The binder covers a stretch of inosose dehydratase from Actinomycetes where an exposed strand runs beside a helix, with the enzyme's amino terminus and a loop near its far end at the margins. The binder is an 82-residue miniprotein rich in strands. All structures and outcomes here are computed, with each modelled complex judged at its interface, and none is measured.

Target sequence: MNVLPLGNSNMGGPEPTGLPYPELFAATREHYEWVASRAAHHGVKALVELHHGTVTASASSARRLLEGLDPRHVGVIHDLGNLLIEGWESPLPALQLLGPYLAHVHVKNARWVRTDSKDESGAAVWVNEWAPLAEGQASVLAYFRALADVGYDSWVTLEDFSTELPLEERTASNLAYVRKTAALAGFAVVDPASAS

Starting binder: DEDPVEEYERESDDGLRFIVRIFDDDDDDRRRVVVRAEDRRTGDEQIIIGPAPADVKVDFEDGDAILFDDDGSWLHIIRKLR

Modelled complex:
């Protein structure tokens, strides 16, 4: 049983805190050693979510953070949308790298949009925005295939913070899209009429 | 030791059970949501805890738990992948 009582290591990257990343990482590792001990005492698993702008913004950094800690008591929530914003890791190698620490997934999508602004060098300024699952830059189909490949067949959280469609339409389209996409990836689609 | 301000329960025909409890948060603009999701056929269970908008609503469709706010800026759907 996974329990999600714990947020990210929201210490931010080096720029917001003024501290170099290795120092932030070491402090965060010390904290998670304590968290693992507390989770073991309580018989639960504490999860860190991959989140852009934190010490654990990628599967690589999260695996490094948790290496050597007991995966029965600490683990990772892989978040497709946050990873896209951070700078992208290929999902299959990332999920394989997490191994026994992979505990939950968030299926969220996003896109980078070129603005009309330029920086001091004349380079275009890009911003990120959330997107409907079918409209973002991440392939949900490829993601579900990666999940199937590593044998993940548990709970997922679909997240959609976009505002392009009215709620009812967006809910229906996300559900239809996920059902179709999961089936294409080889997951069973439970038909209520046949599942008694 | 806290009582939820709202509680919902649903079991689908295929044995997926959800208990959703909503609690007040220190921040009046937010609520704390606890979702207990269980596949009763396999015993696969997770307890998912997180912040939600103060106006969070809960609905269910087939084997899905749907959490949203009225303006649609926040939408979470919890389902079993296989």
């Amino acid at each position: 049983m996974n329990v999600l009582p714990l947020g990210n290591s929201n210490m931010g990257g080096p720029e917001p805190t003024g501290l170099p990343y290795p120092e932030l990482f070491a402090a965060t590792r010390e904290h998670y050693e304590w968290v693992a001990s507390r989770a073991a005492h309580h018989g639960v698993k504490a999860l860190v979510e991959l989140h852009h702008g934190t010490v654990t913004a990628s599967a690589s950094s999260a695996r490094r953070l948790l290496e050597g800690l007991d995966p029965r008591h600490v683990g990772v929530i892989h978040d497709l949308g946050n990873l896209l914003i951070e700078g992208w890791e290929s999902p299959l190698p990332a999920l394989q790298l997490l191994g026994p620490y992979l505990a939950h997934v968030h299926v969220k999508n996003a896109r980078w949009v070129r603005t009309d602004s330029k920086d001091e060098s004349g380079a275009a300024v890009w911003v990120n925005e959330w997107a409907p699952l079918a409209e973002g830059q991440a392939s949900v189909l490829a993601y579900f295939r990666a999940l199937a490949d590593v044998g993940y067949d548990s709970w997922v959280t679909l997240e959609d913070f976009s505002t392009e469609l009215p709620l009812e339409e967006r809910t229906a389209s996300n559900l239809a899209y996920v059902r179709k996409t999961a089936a294409l990836a080889g997951f069973a689609v439970v038909d209520p009429a046949s599942a008694s | 030791d806290e009582d939820p301000v709202e509680e919902y329960e649903r079991e689908s025909d295929d044995g997926l059970r959800f208990i959703v409890r909503i609690f007040d948060d220190d921040d009046d603009d937010r609520r704390r949501v606890v979702v207990r999701a269980e596949d009763r056929r396999t015993g696969d269970e997770q307890i998912i805890i997180g912040p939600a908008p103060a106006d969070v609503k809960v609905d269910f469709e087939d084997g899905d738990a749907i959490l949203f706010d009225d303006d649609g800026s926040w939408l979470h759907i919890i389902r079993k992948l296989r």

The binder's last strand pairs backbone to backbone with the target from Ser154 to Asp160, while several of its other side chains gather around target Trp155. Each round mutates the current lead, initially this starting binder. Mutated residues always belong to the binder, and the residues they touch to the target.

The first round puts tyrosine in place of both Ile48, which rests on target Leu4 and His104, and Glu61, which grazes Leu175 and Arg179. Should this variant bind better or worse than the current lead? Worse; predicted binding drops, and the pair is set aside. Tyr48 keeps the same partners and Tyr61 only brushes Leu175. The larger rings find nothing new, though that hardly explains the drop.

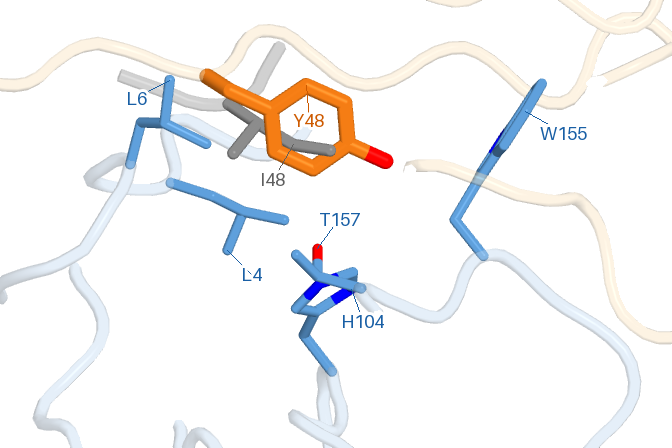
Tyrosine in place of Ile48 near target Leu4 and His104, with the old side chain gray, the new one orange and target residues blue. Only one of the repeated predictions is pictured each time, with dashes for its possible hydrogen bonds; a bond that most other predictions lack is treated as absent in the text.

Next come serine in place of Ile66, which lies against target Thr171, and methionine in place of Arg82, which skims Asp153, Phe187 and Ala188. Is that an improvement or a regression? A predicted regression, so the lead stands. Met82 forms a backbone hydrogen bond with Ala188, but Ser66 has no lasting partner. A small polar side chain may leave the helix poorly covered.

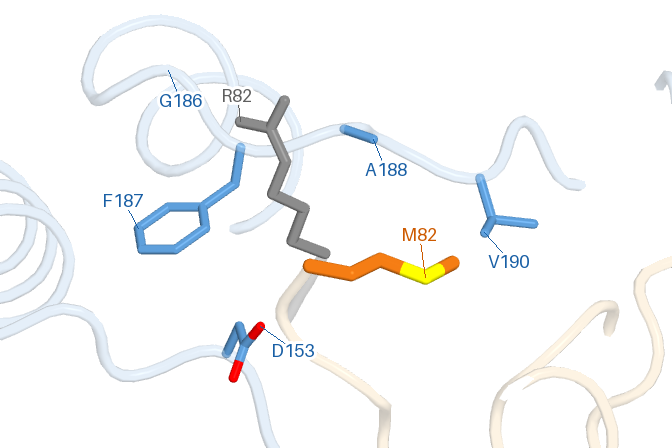
Methionine in place of Arg82, with target Asp153, Phe187 and Ala188.

Leu75 pairs with the backbone of target Asp160 and leans on that residue and Thr171. Does aspartate in place of Leu75, with lysine in place of Arg82, raise binding? It doesn't; predicted binding falls sharply, and neither is kept. Asp75 retains the pairing, forms a salt bridge with Arg170 and hydrogen-bonds to Thr171, while Lys82 bonds to the Ala188 backbone. Stripping water from a carboxylate beside acidic Asp160 may cost more than those bonds repay.

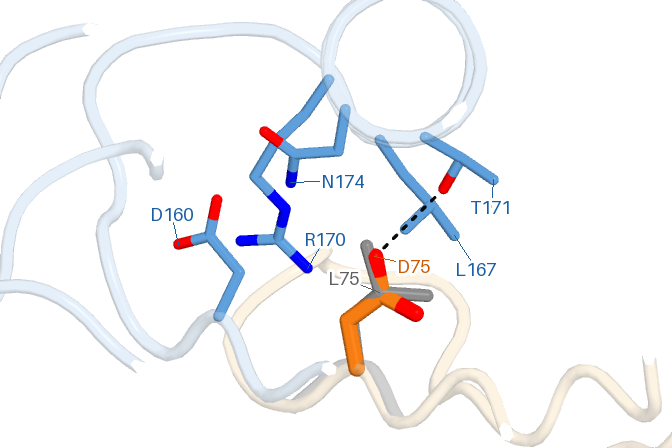
Aspartate in place of Leu75, with target Asp160, Arg170 and Thr171.

What verdict goes to phenylalanine in place of that same Leu75, with aspartate in place of Glu38, which only grazes target Trp155? Neutral; computed binding is flat, and the lead stays. Asp38 remains peripheral. Phe75 keeps leucine's contacts and reaches Leu167 and Asn174, while binder Trp74 loses its hold on target Phe161. The site seems to accept a larger nonpolar group without rewarding it.

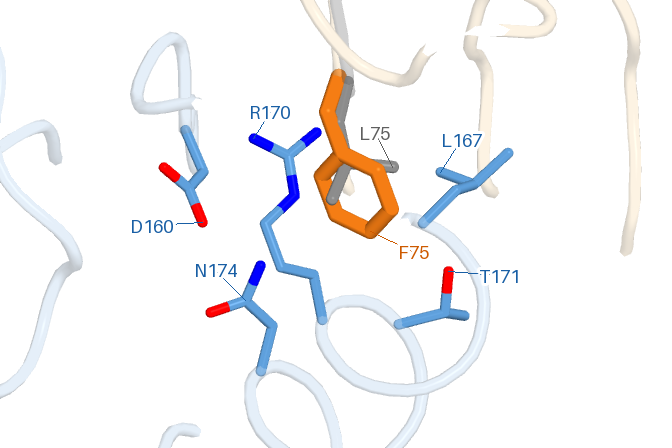
Phenylalanine in place of Leu75, with target Asp160, Leu167, Thr171 and Asn174.

Gln46 hydrogen-bonds to target His104 and the Ala103 backbone, and touches Trp155. Would isoleucine in place of Gln46, with glutamine in place of the peripheral Glu61, make the binder better? Probably not; the prediction looks unchanged, and neither is adopted. Ile46 nestles against Asn2, Leu4, His104 and Trp155, perhaps making up in packing what it loses in hydrogen bonds. Gln61 stays at the fringe.

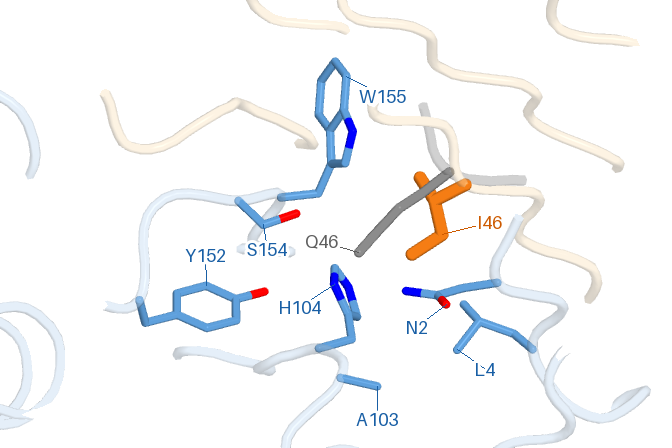
Isoleucine in place of Gln46, with target Asn2, Leu4, His104 and Trp155.

Leu81 sits among target Phe144, Leu147, Val156 and Phe187 and pairs with the Ser154 backbone. Does methionine in place of Leu81, with isoleucine in place of the loosely held Arg82, compromise binding? Yes, according to the prediction, so both are dropped. Ile82 bonds to the Ala188 backbone, and Met81 keeps leucine's partners except Leu147. Branched leucine may fit this hollow better than flexible methionine, though either mutation could be responsible.

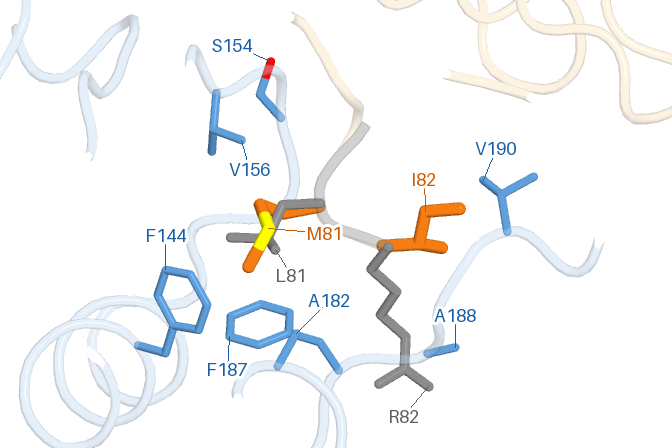
Methionine in place of Leu81 and isoleucine in place of Arg82, with target Phe144, Val156, Phe187 and Ala188.

Arg79 pairs with target Val156 and lies across Val156 and Val178, close to the like charge of Arg179. With phenylalanine in place of Arg79 and leucine in place of Glu38, at the edge of Trp155, is binding better or worse? Better; predicted binding improves, and this variant becomes the current lead. Phe79 preserves the pairing and both valine contacts and adds Phe144, while Leu38 still only grazes Trp155. The likeliest reason is that a neutral ring suits this oily patch and removes the repulsion, although the mutations are not tested apart.

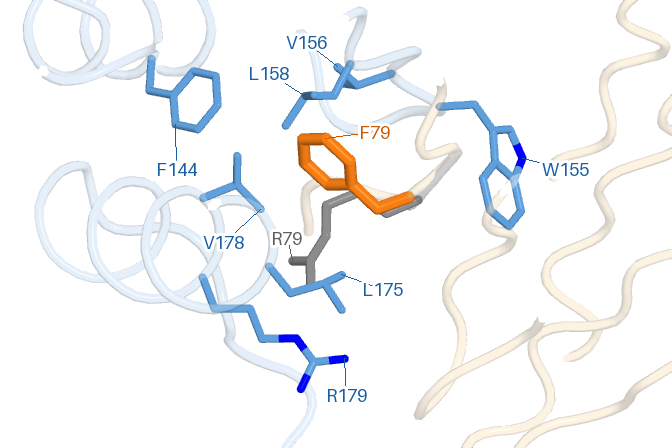
Phenylalanine in place of Arg79, with target Phe144, Val156, Val178 and Arg179.

Now take phenylalanine in place of the new Leu38 and valine in place of Ile49, which in this lead just brushes target Leu4, Pro5 and Leu6. Is this an improvement or a regression? Neither; it is modelled as on par, and the lead holds. Phe38 skims Trp155, and Val49 skims Leu6 and Gly7. Both are probably too peripheral for size to matter.

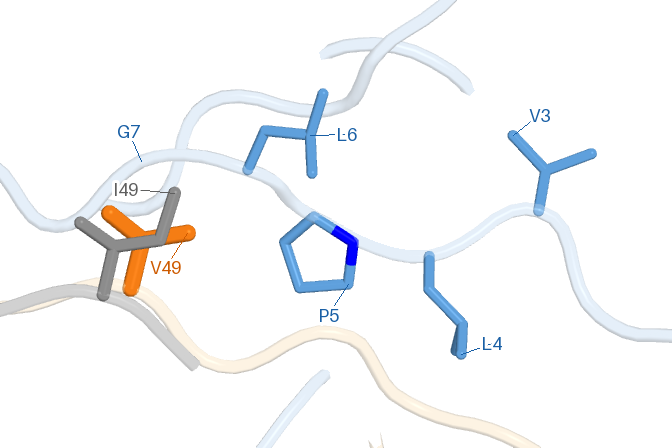
Valine in place of Ile49, with target Leu4, Leu6 and Gly7.

Asp13 touches target Ala195 in this lead, and Asp64 rests on Leu175 while forming a salt bridge with Arg179. Do serine in place of Asp13 and alanine in place of Asp64 raise binding? They do in the prediction, and both join the current lead. Ser13 merely brushes Ser194, Ala64 merely brushes Leu175, and binder Ile77 gains contact with target Thr171. These contacts do not readily explain the gain. Removing a charge from beside nonpolar Leu175 may outweigh losing the salt bridge.

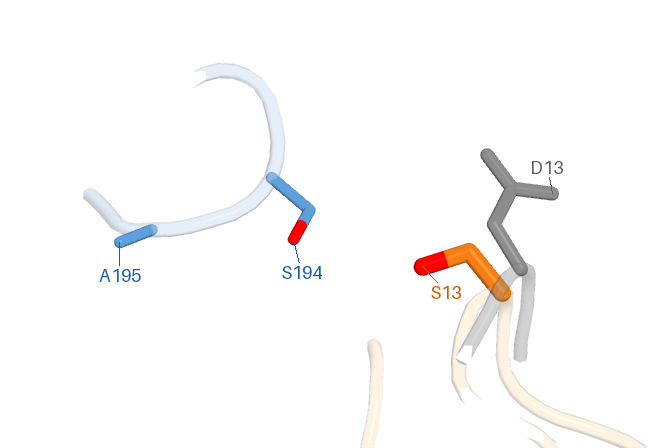
Serine in place of Asp13, with target Ser194 and Ala195.

Asp14 lies against target Val190, and the backbone of Asp62 hydrogen-bonds to Arg179. What is the verdict on asparagine in place of Asp14 and glutamate in place of Asp62? Neutral; predicted binding is level, so neither carries forward. Asn14 makes only light contact with Val190 and Asp191. Glu62 keeps the backbone bond, which needs no particular side chain.

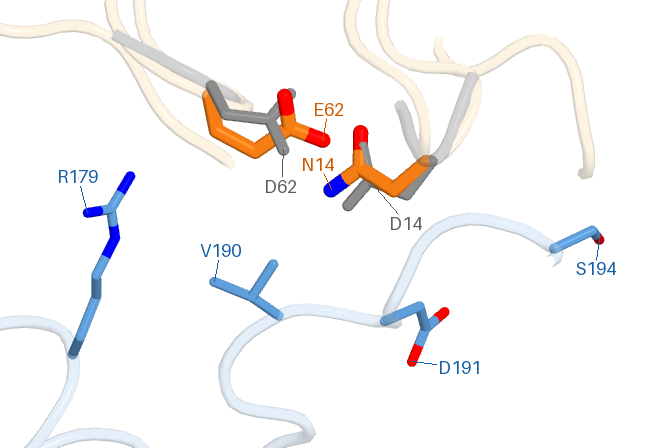
Glutamate in place of Asp62 and asparagine in place of Asp14, with target Arg179, Val190 and Asp191.

Asp44 hydrogen-bonds to target Ser154 and, through its backbone, to Trp155, while Phe79 covers Val156 and Val178. Would valine in place of both Asp44 and Phe79 make the binder better? Probably not; the prediction looks worse, and the lead remains. Val44 has no stable contact, and Val79 retains only the backbone pairing. Binder Gln46 also loses its bonds to target Ala103 and His104. Valine is plausibly too short for the patch at 79 and cannot replace the side-chain bond at 44.

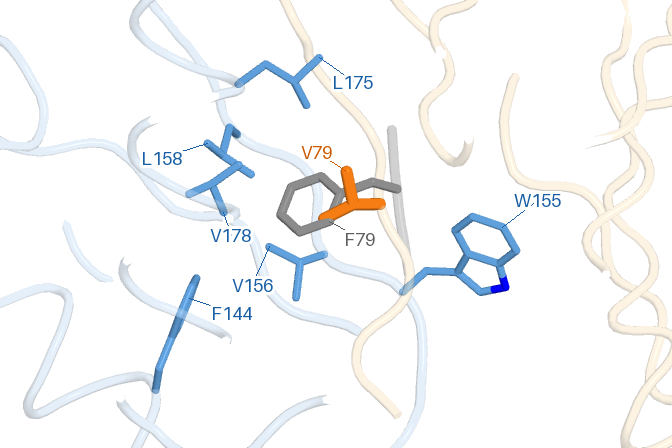
Valine in place of Phe79, with target Phe144, Val156 and Val178.

Does asparagine in place of that same Asp44, with glutamate in place of Asp62 beside target Arg179, compromise binding? No, it is predicted to match the lead, which stays. Asn44 bonds to the Asp153 backbone instead, and Glu62 keeps its Arg179 bond and reaches Val190. Binder Lys80 gains a salt bridge with target Asp153. Position 44 apparently can do without a charge.

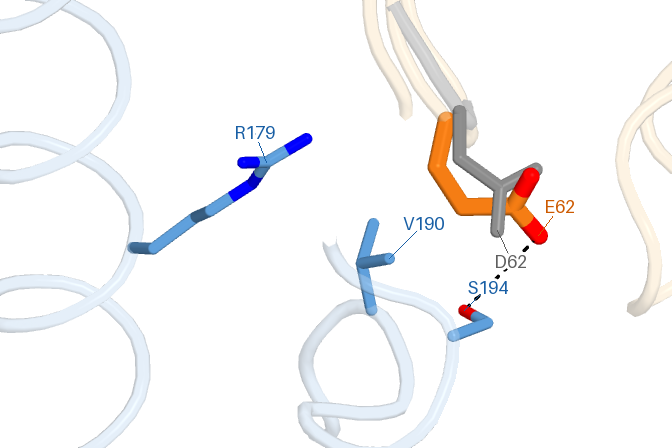
Glutamate in place of Asp62, with target Arg179 and Val190.

Ile47 rests on target Asn2, and Leu38 grazes Trp155. With valine in place of Ile47 and phenylalanine in place of Leu38, is binding better or worse? Neither; it computes as about the same, and the pair is not kept. Val47 shifts to Met1 and Phe38 stays marginal, suggesting an even trade at the rim.

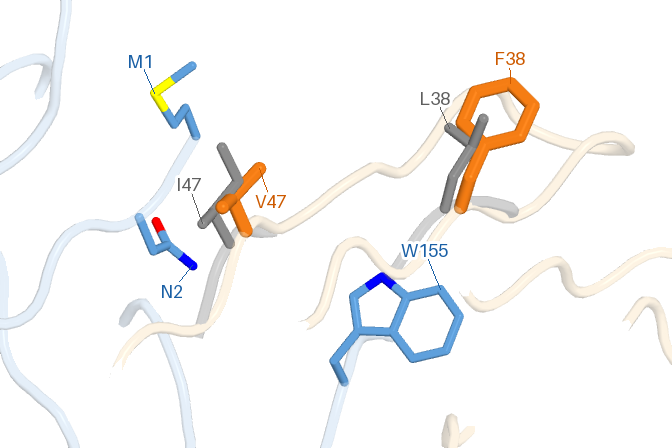
Valine in place of Ile47 and phenylalanine in place of Leu38, with target Met1, Asn2 and Trp155.

Is leucine in place of both Ile47, next to target Asn2, and Lys80, which lies on Ser154 and Trp155, an improvement or a regression? A regression in the model, so the lead is unchanged. Leu80 keeps lysine's partners, but Leu47 moves to His104 and Trp155. Binder Leu16 loses target Trp155, and binder Asp44 its bond to target Ser154. The packing around the tryptophan seems to rearrange unfavorably, perhaps because leucine lacks the beta branching that helps isoleucine and valine hold a strand.

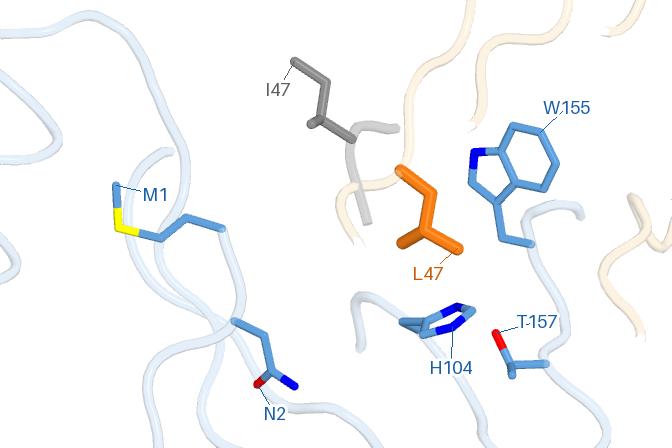
Leucine in place of Ile47, with target Asn2, His104 and Trp155.

Glu45 skims target Met1 and Trp155, and Arg82 now bonds to the Ala188 backbone. Do alanine in place of Glu45 and proline in place of Arg82 raise binding? They don't; predicted binding is flat, and neither is retained. Ala45 brushes Asn2 and Trp155. Pro82, which has no amide hydrogen, loses the bond but settles against Phe187 and Ala188, possibly compensating.

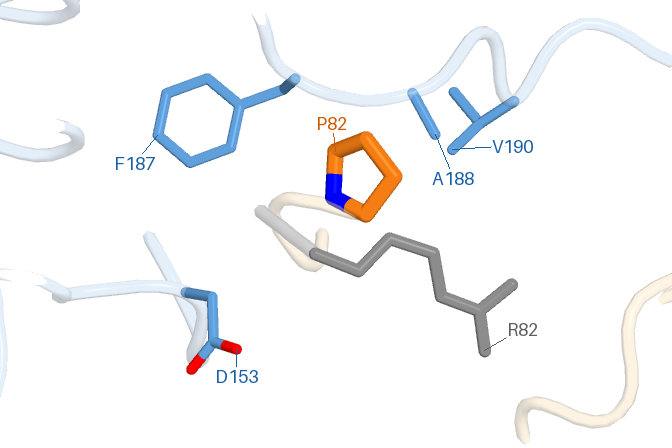
Proline in place of Arg82, with target Phe187 and Ala188.

The best design comes from the ninth round. It carries serine in place of Asp13, leucine in place of Glu38, alanine in place of Asp64 and phenylalanine in place of Arg79. It is predicted to bind better than the starting binder, and its interface is modelled with confidence.

Final binder: DEDPVEEYERESSDGLRFIVRIFDDDDDDRRRVVVRALDRRTGDEQIIIGPAPADVKVDFEDGAAILFDDDGSWLHIIFKLR

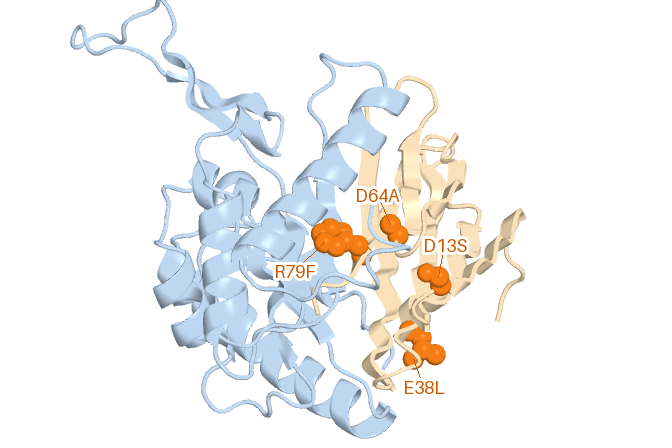
The whole final complex, with the target pale blue, the binder pale orange and side chains that differ from the start as orange spheres.

The predictions favor a binder strand that pairs with target Ser154 to Asp160 through binder positions 75, 77, 79 and 81 and presents nonpolar side chains there. That means leucine or phenylalanine at 75, isoleucine at 77 against the helix, an aromatic ring at 79 over target Val156 and Val178, and leucine at 81 beside target Phe187. Binder Leu16, Phe18, Ala37, Gln46 and Lys80 enclose target Trp155, although isoleucine also serves at 46. The better-faring designs have a hydrogen-bonding side chain at binder position 44, a beta-branched one at 47, isoleucine at 48 and 66, and alanine at 64, while position 38 accepts varied chemistry.

Because the mutations come in pairs, each preference is an inference. The predictions argue most strongly against the variant with aspartate at 75, and also against arginine or a short side chain at 79. On this surface they appear to favor well-fitted nonpolar packing over salt bridges.